# Design review: a minibinder against a DUF6714 family protein

The target is a DUF6714 family protein from Ralstonia solanacearum.

Target sequence: MEASFDMPAIDALSVAKEIRAAFGARCRPSRAIASSELTEDELAALDEIMALDWRETNASRWEKLADVVSWLSPEGFCYYLPGILISTLEEQCPNLIAACSVLFMLDRTPTIEMWDEFFLERWSRFTVGELEVIATWINWISEEGGAALDDVSLTRALLNIDLLMTLSKKDRG

Starting binder sequence: SFLEEVREFKRLLKERARERGRDEEDVDVVVDLDGEGYGVIIRVLEEDLPKAMAFVEKLAEEYPDLRYAQIRREKRR

Backbone model:
């Protein structure tokens, strides 16, 4: 963990490269819909994202289709997440709404026993390597001062990432 | 329901953007759902900021599970 004081600034393109490496093995999901209560317009928005490989998404696409983050299945969320992260890094937009949505998921009580099924189904799927680059990204967000979340919320997010890494190591999954 | 109210407000904002000759994509109401409750992020034209504030107040009164609400202003083109 790069500490905050006198540490070199986190290089956005370097983090993007790490994310591409960590997420490169994931297969495009055949089923990405989490809810059956979506309207035709909402399903069309989901279809727009699902027509793209995560590498083809960008900040403009995510801003237009930010609702999709909540509508993705657990597998779909894990597959498209790197597209959101890299968009913030490469286009230098730490306030991207989709990224704020990701951070709000992590801004919860850092106590495993209190985690709900929605959170567990999505976040327990990440490998330690993926979680490590997500943590690096959160630290970059913190340095940029960009997301709608304050320092307390970002600290809670990092604590939850640490807990997830601990669970992943024990499960060897 | 929460989603129906959000969808209706989103429709209202886009209609108002259209009436003012703005791109409907300049406004939005983004819903975050998880097991702990709801979140909403609203992009509005500057002149509609009071409507967005009133909507958030209404949601907060009706839905105890509203975890957060954020309003972002879109500048005139």
């Amino acid at each position: 963990m790069e500490a905050s004081f006198d540490m070199p600034a986190i290089d956005a393109l370097s983090v993007a490269k790490e994310i591409r490496a960590a997420f490169g093995a994931r297969c495009r999901p055949s089923r990405a819909i989490a809810s059956s209560e979506l309207t035709e317009d909402e399903l069309a928005a989901l279809d727009e994202i699902m027509a793209l490989d995560w590498r083809e998404t960008n900040a403009s696409r995510w801003e237009k289709l930010a609702d999709v983050v909540s509508w993705l299945s657990p597998e779909g969320f894990c597959y498209y997440l790197p597209g959101i992260l890299i968009s913030t890094l490469e286009e230098q937009c730490p306030n991207l709404i989709a990224a704020c949505s990701v951070l709000f998921m992590l801004d919860r009580t850092p106590t495993i026993e209190m985690w709900d099924e929605f959170f567990l189904e999505r976040w327990s799927r990440f490998t330690v390597g993926e979680l490590e680059v997500i943590a690096t990204w959160i630290n970059w967000i913190s340095e940029e001062g960009g997301a709608a979340l304050d320092d307390v919320s970002l600290t809670r997010a990092l604590l939850n990432i640490d807990l997830l890494m601990t669970l992943s190591k024990k499960d060897r999954g | 329901s929460f989603l129906e109210e959000v969808r209706e407000f989103k429709r209202l904002l886009k209609e108002r953007a259209r009436e003012r000759g703005r791109d409907e994509e300049d406004v939005d109401v983004v819903v975050d759902l998880d097991g702990e409750g709801y979140g909403v992020i609203i992009r509005v034209l500057e002149e509609d900021l009071p409507k967005a504030m009133a909507f958030v107040e209404k949601l907060a009164e009706e839905y105890p599970d509203l975890r957060y609400a954020q309003i972002r202003r879109e500048k005139r083109r």

All structures and binding outcomes here are computed predictions, not measurements.

## The strands facing target D67, I97 and F104

The first variant changes D to H at position 28, I to V at 41 and R to H at 72. Once these are in the sequence, predicted affinity is lower than at the start. Binder H28 trades a like-charge approach to target D67 for contacts with target K64, and V41 still packs against target I97. However, H72 loses the arginine's hydrogen bond to the target N95 backbone, and the first strand loses backbone bonds to target D67 and S70, which may outweigh the gains.

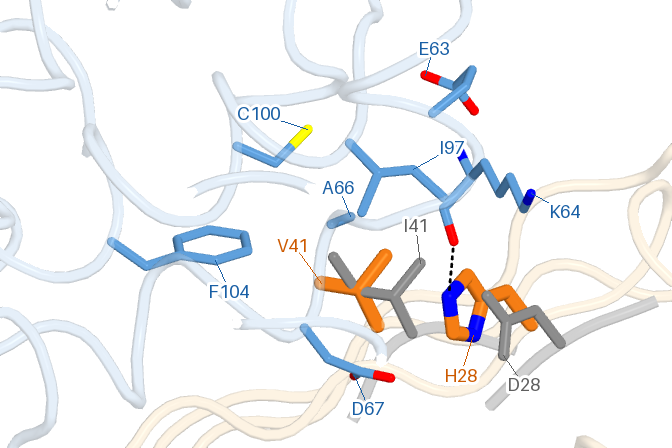
D to H at 28 and I to V at 41, with old side chains gray, new ones orange, and target residues including K64, D67, I97 and F104 blue. The close-ups each come from a single predicted structure, whose polar contacts are dashed; only those that persist from model to model count as bonds in the text.

With V to I at position 30 and L to S at 45, the binder is predicted to fall far behind the starting design. Binder V30 sits against target A66, D67 and I97, while loop residue L45 has no lasting contact. The variant cannot be placed reliably, so contacts cannot tell which mutation is responsible.

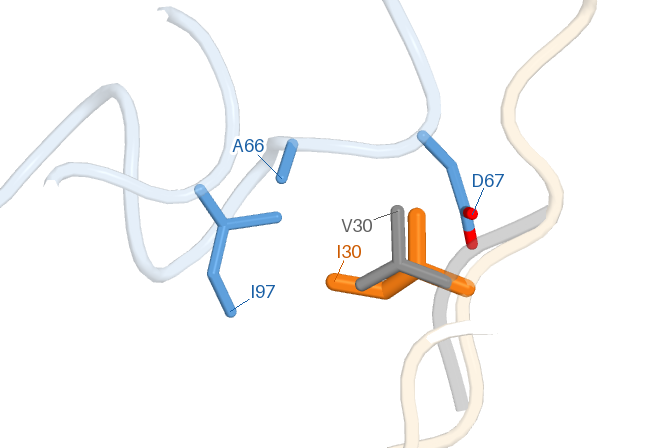
V to I at 30, overlaid on the earlier pose beside target A66, D67 and I97.

Relative to the start, L to R at position 3 and G to L at 39 make a better predicted binder. Binder L39 adds a nonpolar contact with target F104, while position 3 has no steady contact either way. Binder D32 also reaches F104 and E36 bonds to target T109, although the first strand loses backbone bonds. Neither mutation can be credited alone, and both enter the working design.

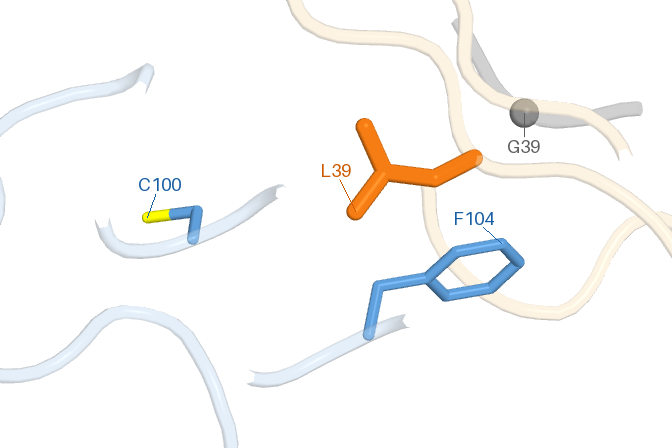
G to L at 39, near target C100 and F104.

The variant with D to L at position 32, R to L at 67 and R to I at 72 is modelled to bind far less tightly than the working design. Binder L32 still lies against target S101 and F104 but cannot hydrogen-bond to the serine. Positions 67 and 72 disengage, giving up salt bridges to target D107 and E63 along with bonds to the target backbone. Those losses could mask any benefit at 32.

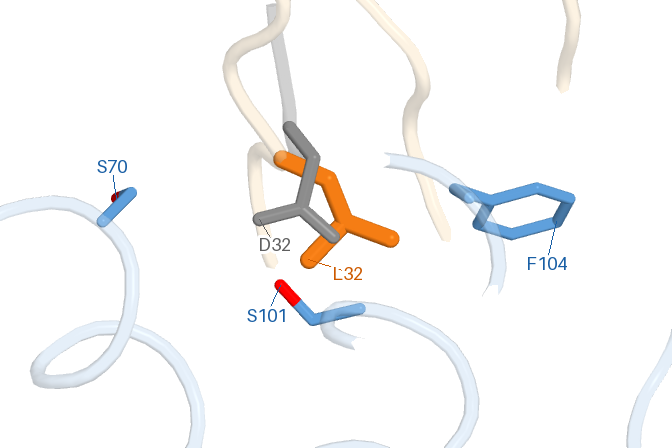
D to L at 32, near target S70, S101 and F104.

Once D to E at position 28 and V to Q at 30 are introduced, expected affinity is much lower, and no dependable pose emerges. Plausibly, E28 preserves the repulsion from target D67 while Q30 puts a longer, polar group where valine packed.

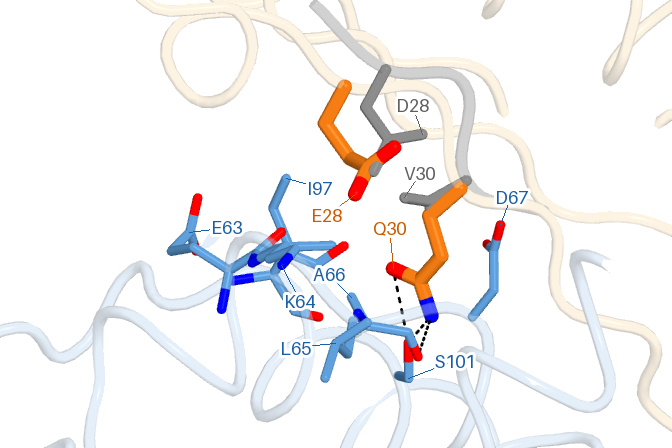
V to Q at 30 and D to E at 28, near target K64, A66, D67 and I97.

With D to M at position 32 alone, the binder is predicted to outbind the working design. The aspartate touched target S101 and F104. Methionine gives up the hydrogen bond to S101 but packs against both residues and also reaches target V69, S70, M105 and F118. A flexible, uncharged side chain apparently suits this largely nonpolar patch better than a carboxylate, which is costly to bury. M32 is carried forward.

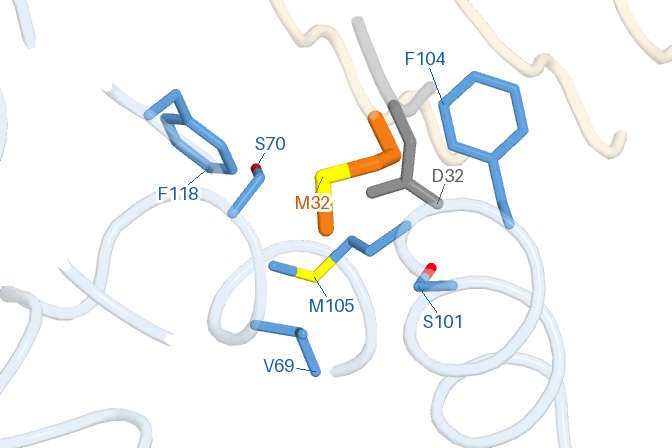
D to M at 32, among target V69, S70, S101, F104, M105 and F118.

## The third strand and its neighbours

Relative to the working design, E to R at position 25, E to K at 36 and R to D at 72 give a much poorer predicted binder. Binder K36 loses the salt bridge to target R108, and D72 loses the contacts with target E63, N95 and I97. Position 25 moves from target K64 to E63, and the whole pose shifts. Reversing charges that had complementary partners is a likely cause.

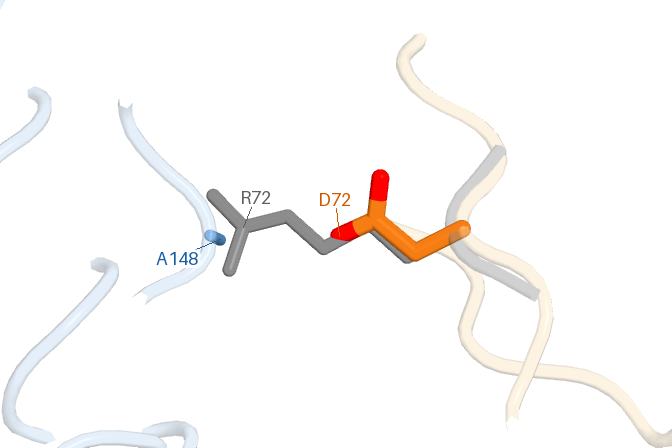
R to D at 72 near target A148, with the old binder overlaid on the new pose.

The variant with Q to L at position 70 is computed to bind far less tightly. The glutamine only grazes target A148, and the leucine has no steady partner. Elsewhere, binder E25 leaves target K64 and V31 loses its backbone bond to target D67. The local contacts do not explain so large a drop.

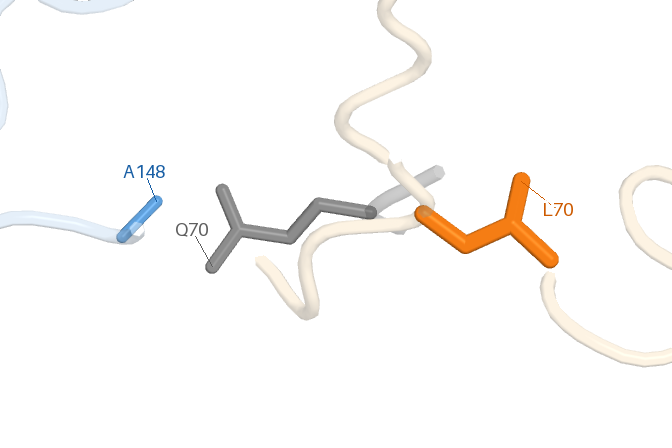
Q to L at 70, near target A148.

## The first strand and the following loop

Once V to I at position 30, V to I at 31 and Y to K at 38 are present, predicted affinity falls sharply. Both isoleucines keep the valines' contacts, and K38 loses only a glancing touch on target F104. Binder M32, however, comes away from target V69, F104 and F118, suggesting that the combination unsettles its packing.

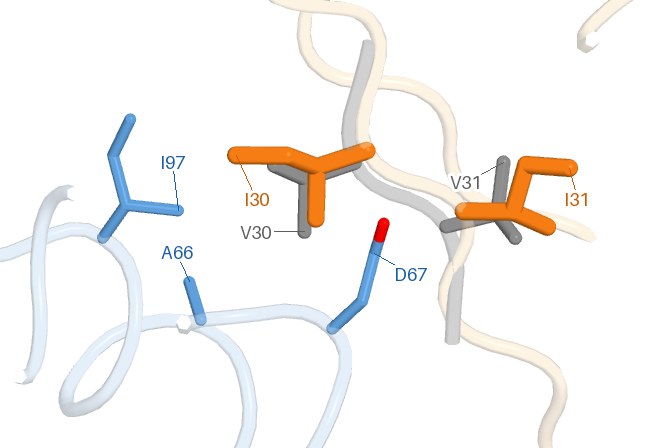
V to I at 30 and 31, beside target A66, D67 and I97.

With G to L at position 37, the binder is expected to underperform the working design. The glycine brushes target F104, whereas the leucine finds no lasting contact. Binder L33 gains contacts with target S70 and F118, but M32 loses target V69, S70 and M105. Glycine may permit a loop shape that leucine disfavors.

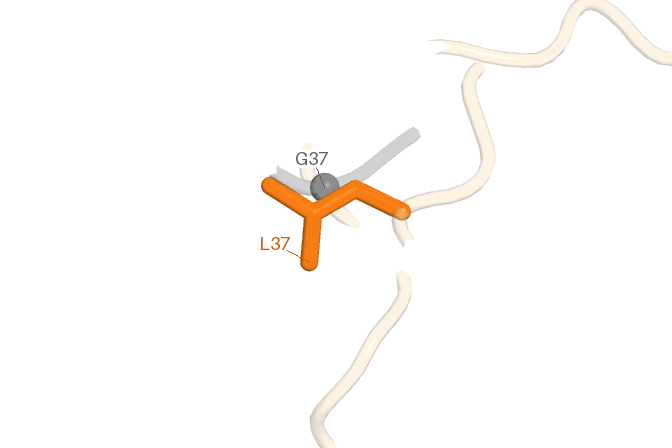
G to L at 37, with no target residue close enough to draw.

## The helix and the flanking arginines

Relative to the working design, R to E at position 3 and R to Y at 72 make a far poorer predicted binder, with no trustworthy pose. Binder R3 only skims target W71, but R72 engages target E63, N95 and I97. Tyrosine cannot replace the salt bridge to E63, which may contribute.

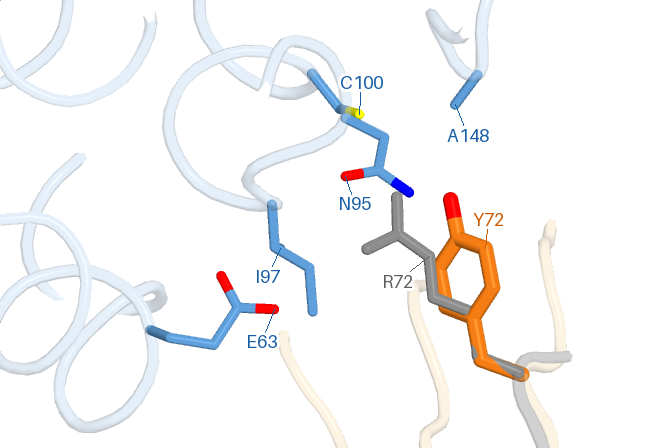
R to Y at 72, overlaid on the earlier pose near target E63, N95, I97, C100 and A148.

The variant with L to F at position 33, R to L at 43 and R to Q at 67 is modelled to bind less tightly. Binder F33 packs against target F118 and makes a backbone bond to target S70. Meanwhile L43 loses target I97, Q67 loses target F104 and D107, and M32 sheds some packing. The arginines may matter for their long aliphatic stems as well as their charge.

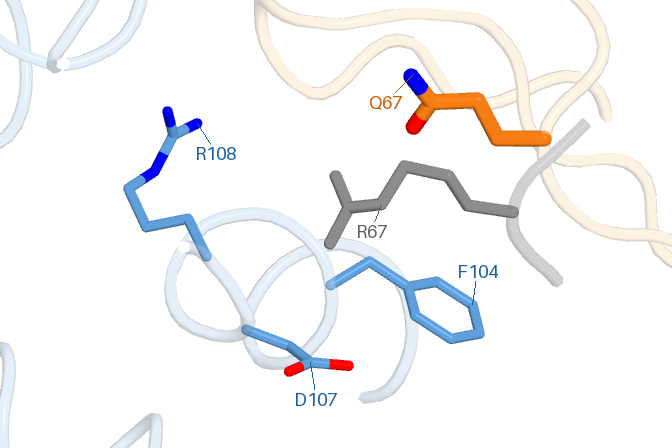
R to Q at 67, near target F104, D107 and R108.

Once R to S at position 7 and M to F at 32 are in the sequence, computed affinity is lower. Binder F32 touches the same residues as methionine. The short S7 loses a bond to the target E37 backbone, packing against target T39 and a salt bridge to target E42, although binder R3 picks up that bridge. Position 7 is the likelier cause, but it is not isolated.

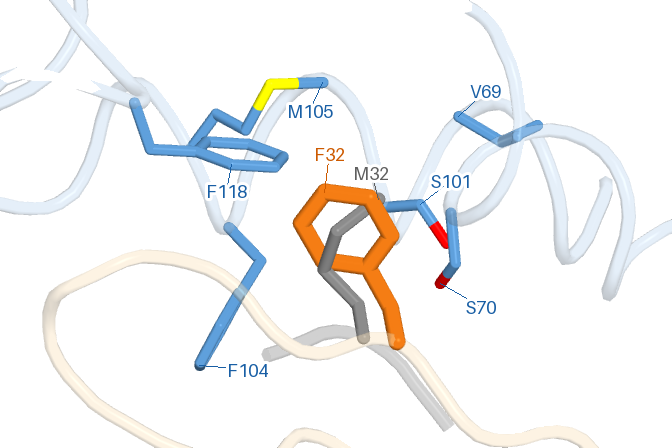
M to F at 32, among target V69, S70, S101, F104, M105 and F118.

With R to M at position 3 and R to K at 7, the binder is predicted to trail the working design by a wide margin. Position 3 gives up only a faint contact with target W71. Binder K7 keeps the positive charge yet scarcely reaches target T39 and E42, and the bond to target E37 disappears. This site seems to need arginine's reach and hydrogen-bonding geometry.

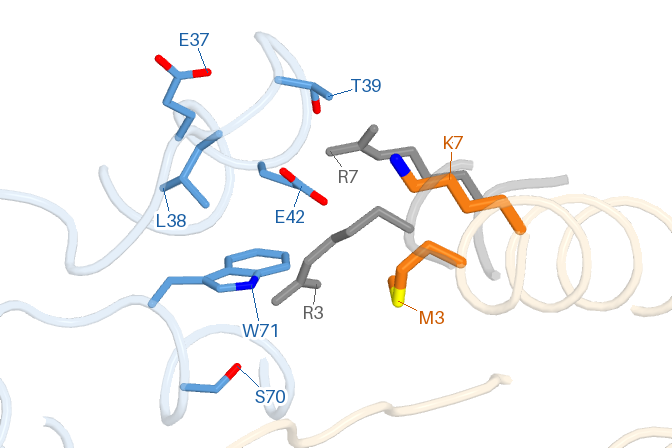
R to K at 7 and R to M at 3, near target E37, T39, E42 and W71.

## Around target F118, W71 and D67

Relative to the working design, E to K at position 8, L to F at 33 and L to G at 39 make a better predicted binder. Binder F33 packs against target F118, which leucine only brushed. Position 8 has no steady contact either way, and restoring G39 gives up most of its contact with target F104. Binder D34 now meets target F104 and R108, while M32 gains target C100 and leaves V69, S70 and M105. The aromatic pairing is a plausible but unisolated cause. All three mutations are kept.

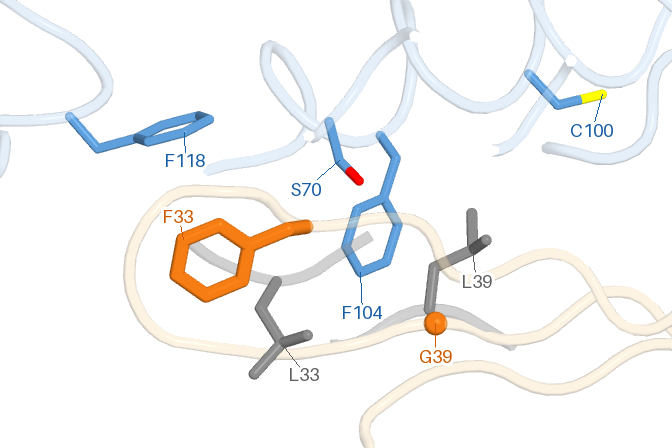
L to F at 33 and L to G at 39, near target S70, C100, F104 and F118.

The variant with R to M at position 3 alone is expected to bind about as tightly as the working design. Faint contacts with target E37 and W71 give way to an equally faint one with target E42. This points to K7 as the problem in the earlier pair, although the background has since changed. The working design keeps R3.

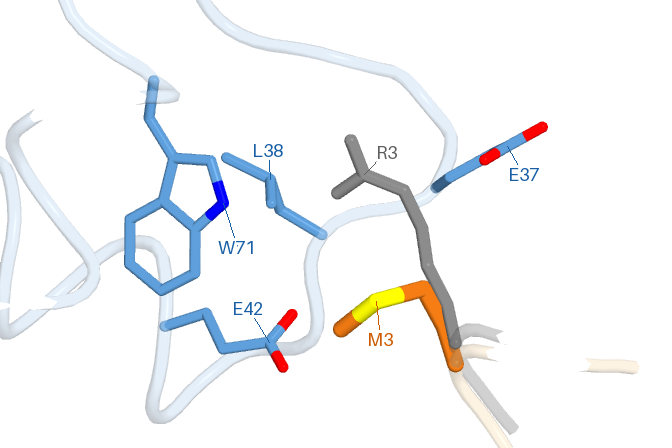
R to M at 3, near target E37, L38, E42 and W71.

Once V to Y at position 30 and D to M at 34 are introduced, predicted affinity is lower. Binder Y30 bonds to the target E63 backbone but stops packing against target D67, while M34 keeps the aspartate's contacts and adds target M105. Binder R43 leaves target I97, and R67 loses its bond to the target F104 backbone. The bulky tyrosine may disturb how the sheet sits, though M34 could contribute.

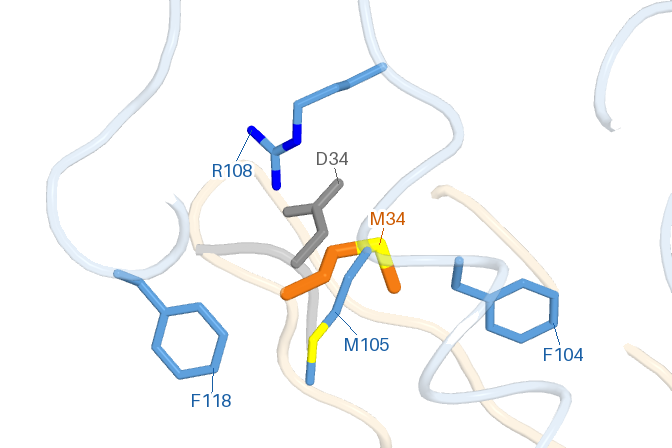
D to M at 34, near target F104, M105, R108 and F118.

With V to A at position 31, the binder is predicted to match the working design. Both residues bond to target D67 through the binder backbone, which probably explains why trimming the side chain matters little. V31 stays.

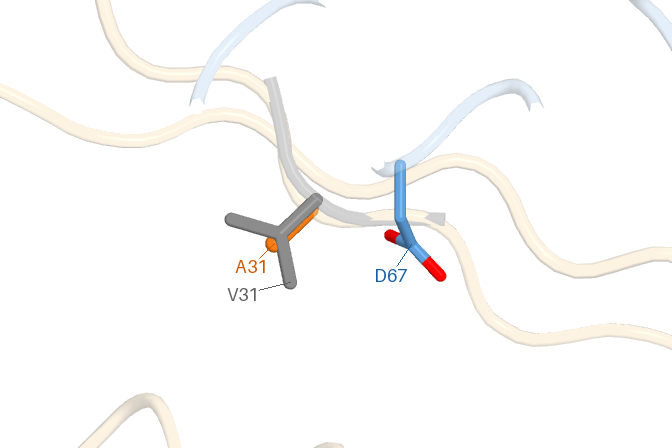
V to A at 31, beside target D67.

## The interface as a whole

The best design differs from the start by L to R at position 3, E to K at 8, D to M at 32 and L to F at 33. It is predicted to bind far better than the start, with a confidently modelled interface.

Final binder sequence: SFREEVRKFKRLLKERARERGRDEEDVDVVVMFDGEGYGVIIRVLEEDLPKAMAFVEKLAEEYPDLRYAQIRREKRR

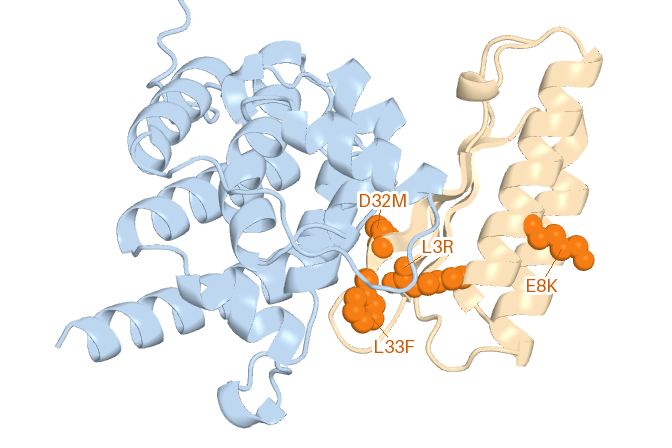
The final complex, with the target pale blue, the binder pale orange and side chains that differ from the start as orange spheres.

The predictions favor a first strand that presents nonpolar side chains to the target. Methionine at binder position 32, against target C100, S101 and F104, has the clearest support, since it helps as a lone mutation. Phenylalanine at 33 meets target F118, though it appears in both a stronger and a weaker combination. Compact V30 fits against target A66, D67 and I97, while position 31 works through its backbone and accepts alanine. Binder I41 and Y68 extend the packing over target I97, F104, A148 and L149.

Around that center, the predictions favor positive side chains that meet target acids and backbone groups: binder R7 at target E37 and E42, K10 at D67, R43 at E63, R67 at F104 and D107, and R72 at N95. Every variant replacing binder R7, V30, R43, R67 or R72 fares worse, although always alongside other mutations. The predictions also argue against reversing paired charges, returning an acid to binder position 32, or placing leucine at G37 or Q70, where sparse contact does not mean freedom to mutate.